A protein helix that mixes greasy and acidic side chains sets a binder two tasks at once: to cover the nonpolar surface, and to avoid stranding nearby carboxylates without water or a hydrogen-bond partner. Here a nanobody faces such a site on a DUF1816 domain-containing protein from Oscillatoriophycideae. All structures and binding outcomes below are computed, and none is measured.

Target sequence: MAQKPWWVRIQTLDPLCTYYFGPFDTKIEALMAQFGYIEDLEAENAQGIQVVIDQFSPKELTICEDVDSVVTS

Starting nanobody: QVQLQESGGGLVQAGGSLRLSCAASGRTDDIEAVGWFRQAPGTEREFVAAILWSSGTQYYADSVKGRFTISIDKAKNTVYLQMNSLKPEDTAVYYCAALLRGPGGEFLLYWGQGTQVTVSS

The two are predicted to dock like this:
């Protein structure tokens, strides 16, 4: 039975994004790696950083909501 | 390369205190974070606490919040874990881990050899 890899999912409120970092073979590797990604995002002035570590299967690694969504005008 | 040396473990009665040290040597300029993990026999290694090297931001496992305090002395390249109100459930080998950024921007994880903490009732 293949083991599912571990991912660090980071969600931010400003910019409004979801990031998946990985894969990691173990939860411990993901757990420590999150701190490096948090520091990178803080250095970019990201706001509302929330981190979840789990065995995700992401289809897209970066998902950002565009605030310049076109209103049909 | 970084080398980590834990110290400060030992035998203590429940309710007592210990202070663990993790001394880092070698190429320490690239350290991003230092953490403590622990492992009891027959269990998986579990997260205890971490501190970001530059900001000093602290993180704790729920099981140790309010009892353990992580701190850093940058001048000595040393991270401490102050463990108060110890319980028999805290009995484990405690490992220091350092997260470094490698030359390609990748994160590298280094481990110490561990120090035994035994809490008797």
């Amino acid at each position: 039975m293949a083991q599912k890899p571990w991912w660090v999912r980071i969600q931010t409120l400003d910019p409004l994004c979801t990031y998946y970092f990985g894969p990691f073979d173990t939860k411990i590797e993901a757990l420590m790696a999150q701190f490096g990604y948090i520091e990178d995002l803080e250095a970019e002035n990201a706001q509302g950083i929330q981190v979840v570590i789990d065995q995700f299967s992401p289809k897209e690694l970066t998902i950002c909501e565009d605030v310049d969504s076109v209103v049909t005008s | 390369q970084v080398q980590l040396q834990e110290s400060g473990g030992g035998l203590v009665q429940a309710g007592g205190s210990l202070r663990l040290s993790c001394a880092a040597s070698g190429r320490t300029d690239d350290i991003e974070a230092v953490g403590w993990f622990r492992q009891a026999p027959g269990t998986e290694r579990e997260f205890v606490a971490a501190i970001l090297w530059s900001s000093g931001t602290q993180y704790y496992a729920d099981s140790v919040k309010g009892r353990f305090t992580i701190s850093i002395d940058k001048a000595k390249n040393t991270v401490y874990l102050q463990m108060n109100s110890l319980k028999p459930e805290d009995t484990a080998v405690y490992y220091c881990a350092a997260l470094l950024r490698g030359p390609g921007g990748e994160f590298l994880l280094y481990w110490g050899q561990g120090t035994q903490v035994t809490v008797s009732s």

Numbering runs sequentially along each chain, not by an antibody scheme. Edits always refer to the binder, and target residues are labelled as such.

At the start, which is the first lead, the nanobody's framework covers target I28, L31 and M32. CDR2 gathers around target F35 and reaches E39, while CDR3 runs along target M32, A33, G36, Y37 and D40.

The first variant is F107H, in CDR3, where the phenylalanine rests against target G36 and Y37. Predicted binding improves, and this variant becomes the current lead. The histidine meets target F24 in a loop. Binder L52 gains contact with target G36 and E39, binder S55 hydrogen-bonds to that glutamate, and binder E32 no longer sits near its like charge. The gain may owe more to this resettling than to the smaller, more polar ring itself.

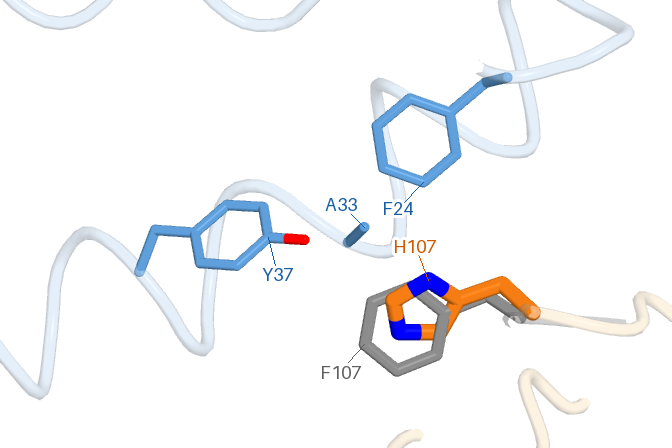
F107H near target F24, A33 and Y37, with the old binder laid onto the new pose; the old side chain is gray, the new one orange and target residues blue. Each close-up shows one of several predicted models, with close polar atoms joined by dashes; a bond that most other predictions lack is treated as absent in the text.

T57N+Y59V changes two CDR2 residues. T57 hydrogen-bonds to target E39, while Y59 lies against target F35 and bonds to its backbone. The model leaves the interface about as strong as before, so the lead stays. Asparagine keeps the bond to E39, and valine still touches F35 without the backbone bond, which suggests that bond is dispensable.

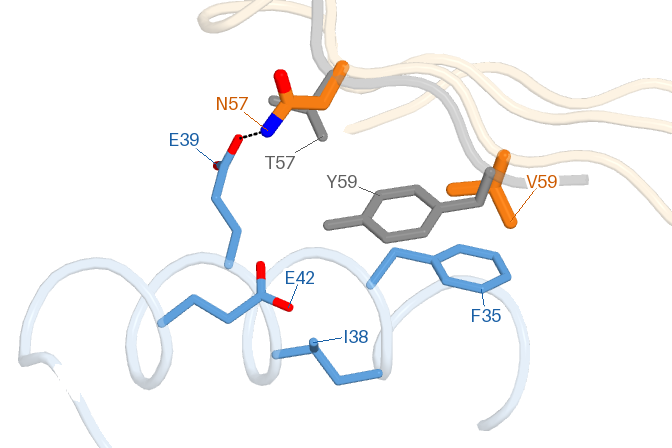
T57N+Y59V beside target F35, I38, E39 and E42.

A50P+L52S+Y59R replaces three residues that surround target F35, with L52 also touching target G36 and E39. Predicted affinity goes down. All three replacements still reach F35, and the serine bonds to E39, but binder F47 loses F35 and binder T57 loses its bond to E39. A more polar lining probably suits the phenyl ring less well, though no single edit can be blamed.

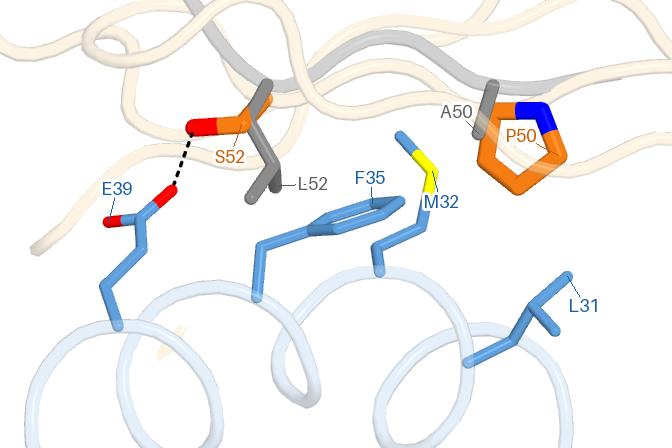
A50P and L52S near target L31, M32, F35 and E39, with the old binder laid onto the new pose.

In V34M+Y59V+L109F, CDR1's V34 only grazes target M32, Y59 sits on target F35, and CDR3's L109 contacts target I28 and E29. This binder is expected to bind far more weakly than the current lead. The model cannot place it reliably, so there are no new contacts to read. Since Y59V was tolerated alongside T57N, suspicion falls on the added bulk at 34 or 109.

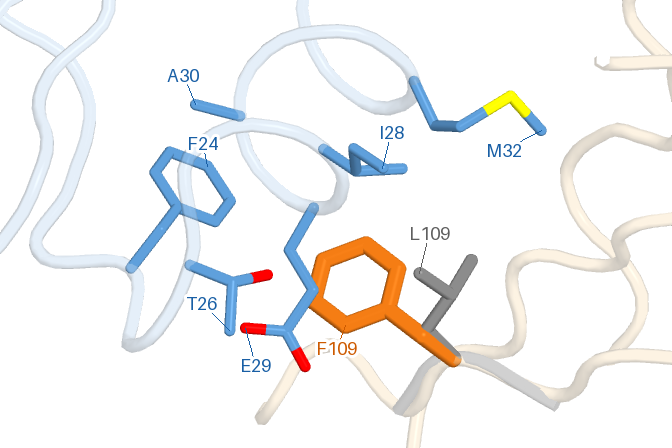
L109F near target I28, E29 and M32, with the variant laid onto the earlier design's pose.

G35D+L52E+Y59R alters a CDR1 glycine that just brushes target M32, along with two residues covering target F35. Computed binding deteriorates sharply, and no dependable pose emerges. Three charges on a largely nonpolar face would be costly to bury, and the new glutamate might also repel target E39.

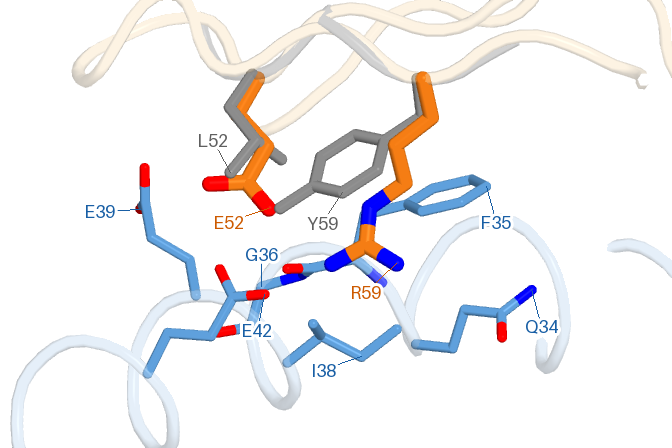
L52E and Y59R near target F35, G36, E39 and E42, with the variant laid onto the earlier design's pose.

S55E replaces the CDR2 serine that hydrogen-bonds to target E39. The model says it greatly weakens the interface, again without settling on a pose. The likely cause is that a hydroxyl donor has become a carboxylate facing another carboxylate.

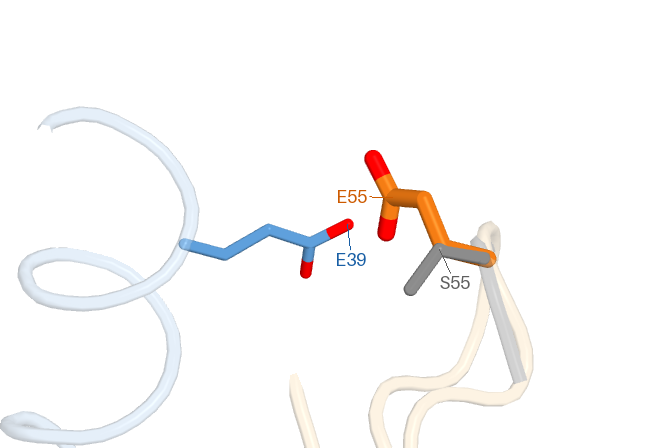
S55E beside target E39.

G35N changes only the glycine at the edge of target M32. Predicted affinity falls steeply. The asparagine contacts M32, as do binder A97 and L109, but binder F47 loses target L31 and binder L52 loses target G36. More contact is not necessarily a better fit: glycine probably leaves room that the methionine needs.

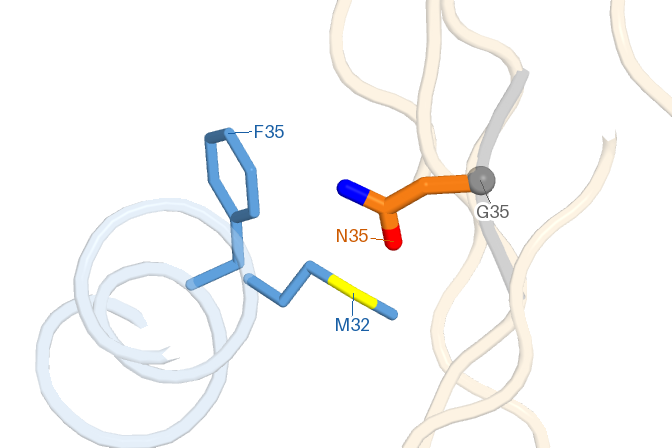
G35N beside target M32 and F35.

G35L+Y59N+L99I combines edits at that glycine, at the tyrosine on target F35, and at a CDR3 leucine covering target M32 and A33. This binder is predicted to bind much more weakly than the lead. It docks differently, with L35 against target M32 and F35, N59 over at target I28 and M32, and I99 on target L31 and F35. Crowding at binder position 35 could explain the shift, though the other edits may contribute.

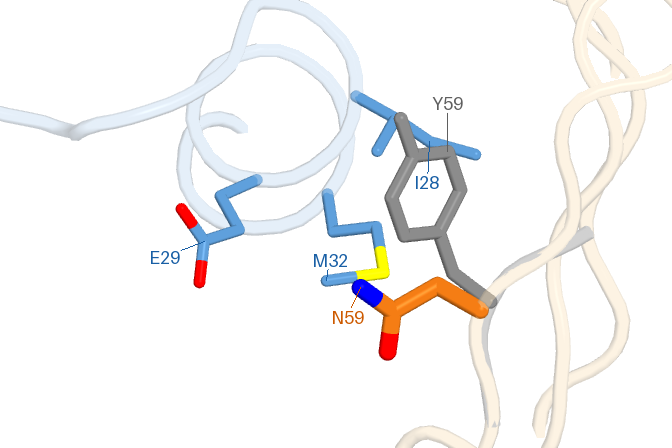
Y59N near target I28, E29 and M32, with the old binder laid onto the new pose.

L52G removes the side chain that spans target F35, G36 and E39. Modelled binding deteriorates severely. Glycine retains only a faint contact with E39, and binder T57 loses its bond to that residue. The leucine appears both to cover the helix and to support the polar contacts next door.

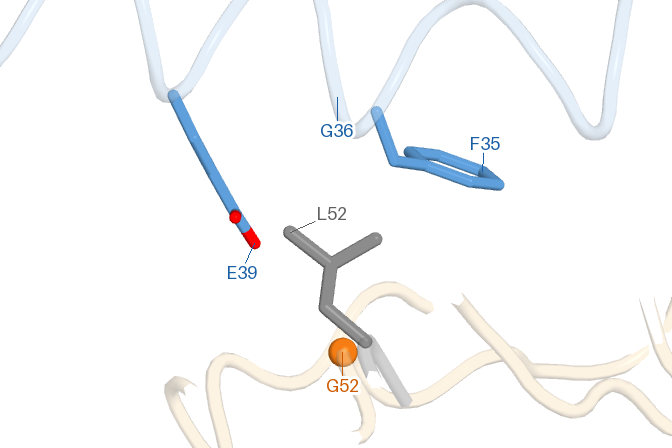
L52G beside target F35, G36 and E39.

T57R+Y59W swaps the threonine bonded to target E39 and the tyrosine lying on target F35. The model says the pair strengthens the interface, and both edits enter the current lead. Arginine forms a salt bridge with target E42, while tryptophan keeps contact with F35 without the backbone bond. Charge pairing and a broader ring are both plausible contributors, but neither is tested alone.

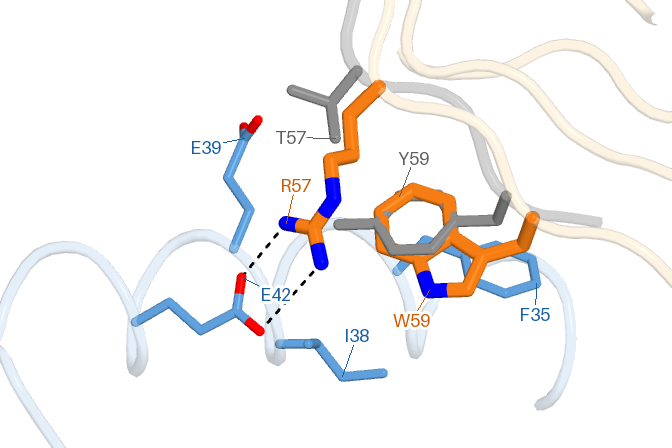
T57R+Y59W beside target F35, I38, E39 and E42.

G35M+L52W+W59Y edits the glycine by target M32 and two residues on target F35, restoring the original tyrosine at 59. Predicted affinity drops a long way, with no trustworthy pose. Tyrosine served in earlier leads, so crowding at 35 or 52 is the likelier explanation.

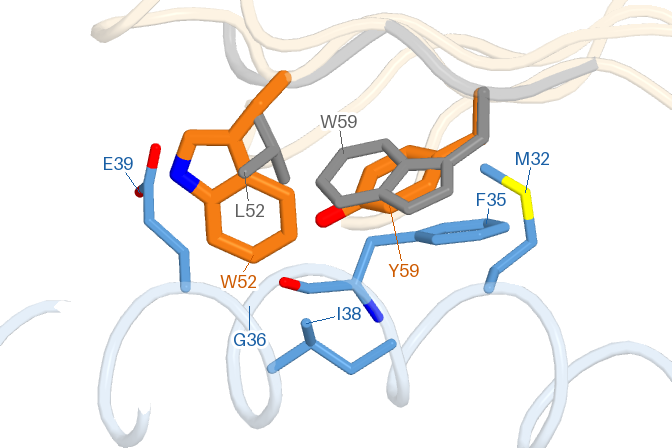
L52W and W59Y near target M32, F35, G36 and E39, with the variant laid onto the earlier design's pose.

In A33I+L52V+H107K, the binder's A33 in CDR1 lightly touches target M32, L52 spans target F35, G36 and E39, and H107 meets target F24. This binder is expected to bind about as strongly as the lead, which is retained. Isoleucine reaches target M32 and F35, valine keeps only E39, and lysine stays on F24. The isoleucine may make up for the coverage that valine gives away.

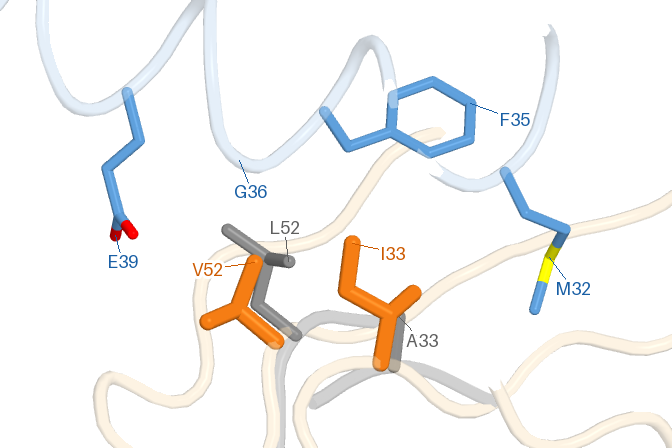
A33I and L52V beside target M32, F35, G36 and E39.

L99P replaces the leucine lying over target M32 and A33. Computed binding worsens greatly. Proline keeps only M32. Despite a few new contacts elsewhere, binder F37, F47 and L52 lose target L31, F35 and G36 respectively. Its short ring and constrained backbone may disturb how the whole face sits.

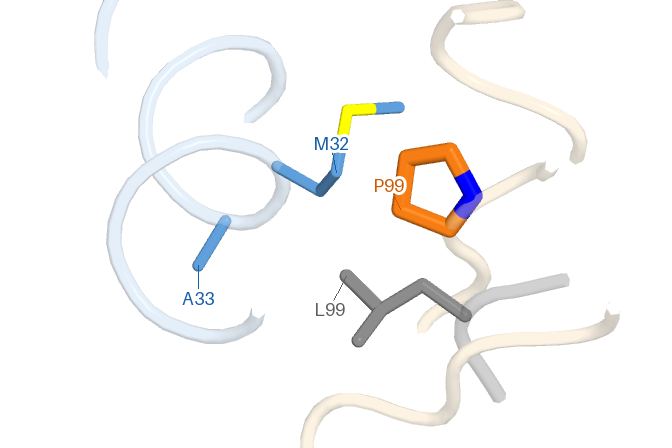
L99P beside target M32 and A33.

L52M+S55R+L109F changes the leucine over target F35, the serine bonded to target E39, and the leucine on target I28 and E29. The model says the interface weakens. Methionine keeps F35 and E39, and phenylalanine trades I28 for target M32. Arginine hardly reaches E39 and forms no salt bridge, so the lost serine bond may be part of the cost. An opposite charge needs suitable geometry too.

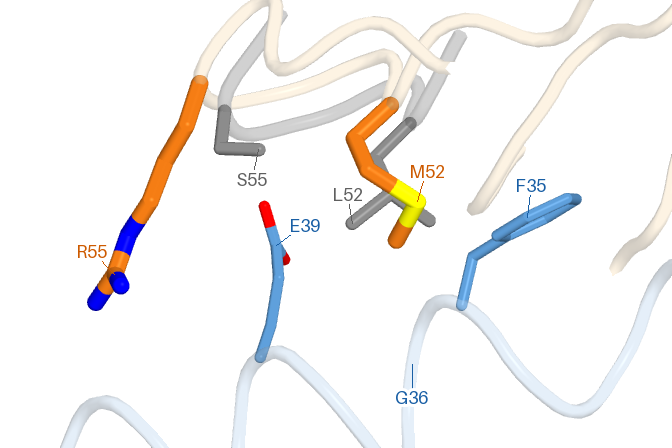
L52M and S55R beside target F35, G36 and E39.

H107K alone replaces the histidine against target F24. Predicted affinity stays about the same, and the histidine is kept. Lysine lies along target A33 and Y37 instead, suggesting that this position does not require a ring.

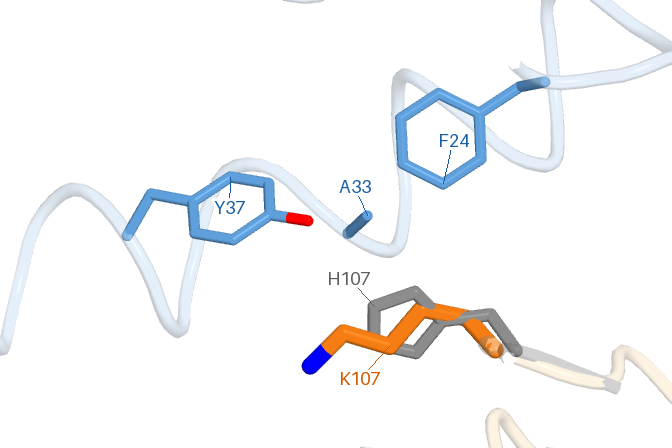
H107K beside target F24, A33 and Y37.

E32D+A33N+G102L edits E32 in CDR1 and G102 in CDR3, neither in steady contact with the target, plus the alanine skimming target M32. This binder is predicted to bind more strongly than the current lead and replaces it. N33 hydrogen-bonds to the backbone of target M32, D32 grazes target G36, and L102 makes no lasting contact. Binder A97 gains target M32, and binder R101 gains target Y37 and a salt bridge to target D40, while L52 and L109 each lose a contact. The new polar bonds could explain the gain, but the edits share the credit.

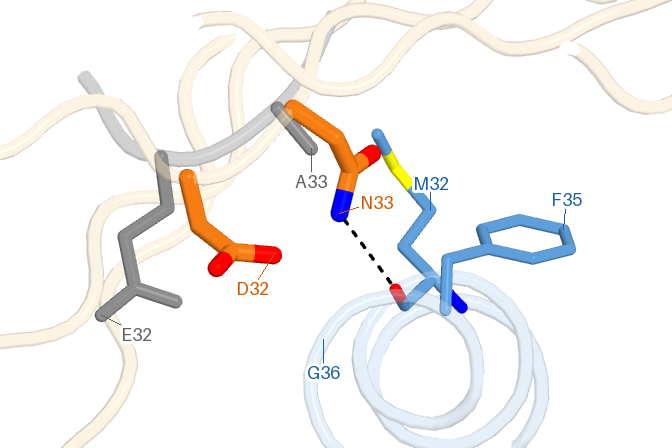
E32D and A33N beside target M32, F35 and G36.

The best design overall carries E32D+A33N+T57R+Y59W+G102L+F107H. It has a confidently modelled interface and is predicted to bind far better than the start.

Final nanobody: QVQLQESGGGLVQAGGSLRLSCAASGRTDDIDNVGWFRQAPGTEREFVAAILWSSGRQWYADSVKGRFTISIDKAKNTVYLQMNSLKPEDTAVYYCAALLRLPGGEHLLYWGQGTQVTVSS

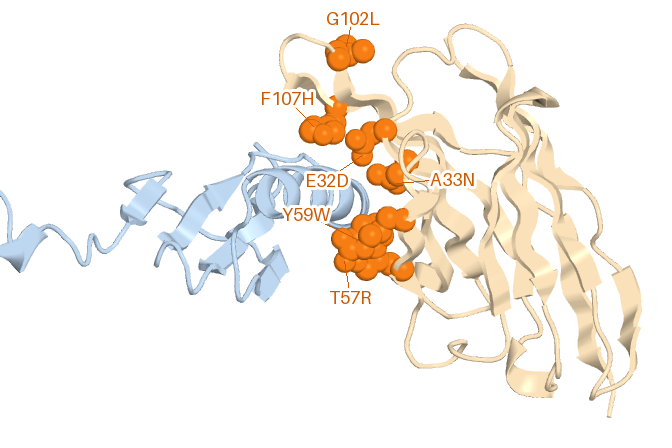
The whole final complex, with the target pale blue, the binder pale orange and side chains that differ from the start shown as orange spheres.

For this target, the predictions favor a close nonpolar fit around I28, L31, M32 and F35. Binder F37, F47, A50, A97, L109 and W111 supply much of it, together with leucines at 52 and 99 and a ring such as tryptophan at 59. Around that core, they favor well-placed polar partners: binder S55 for target E39, arginines at 57 and 101 for target E42 and D40, and binder N33 for the backbone of target M32. Histidine or lysine suits binder position 107. They disfavor every tested side chain in place of binder G35, stripping position 52 to glycine, proline at 99, and an acid facing target E39.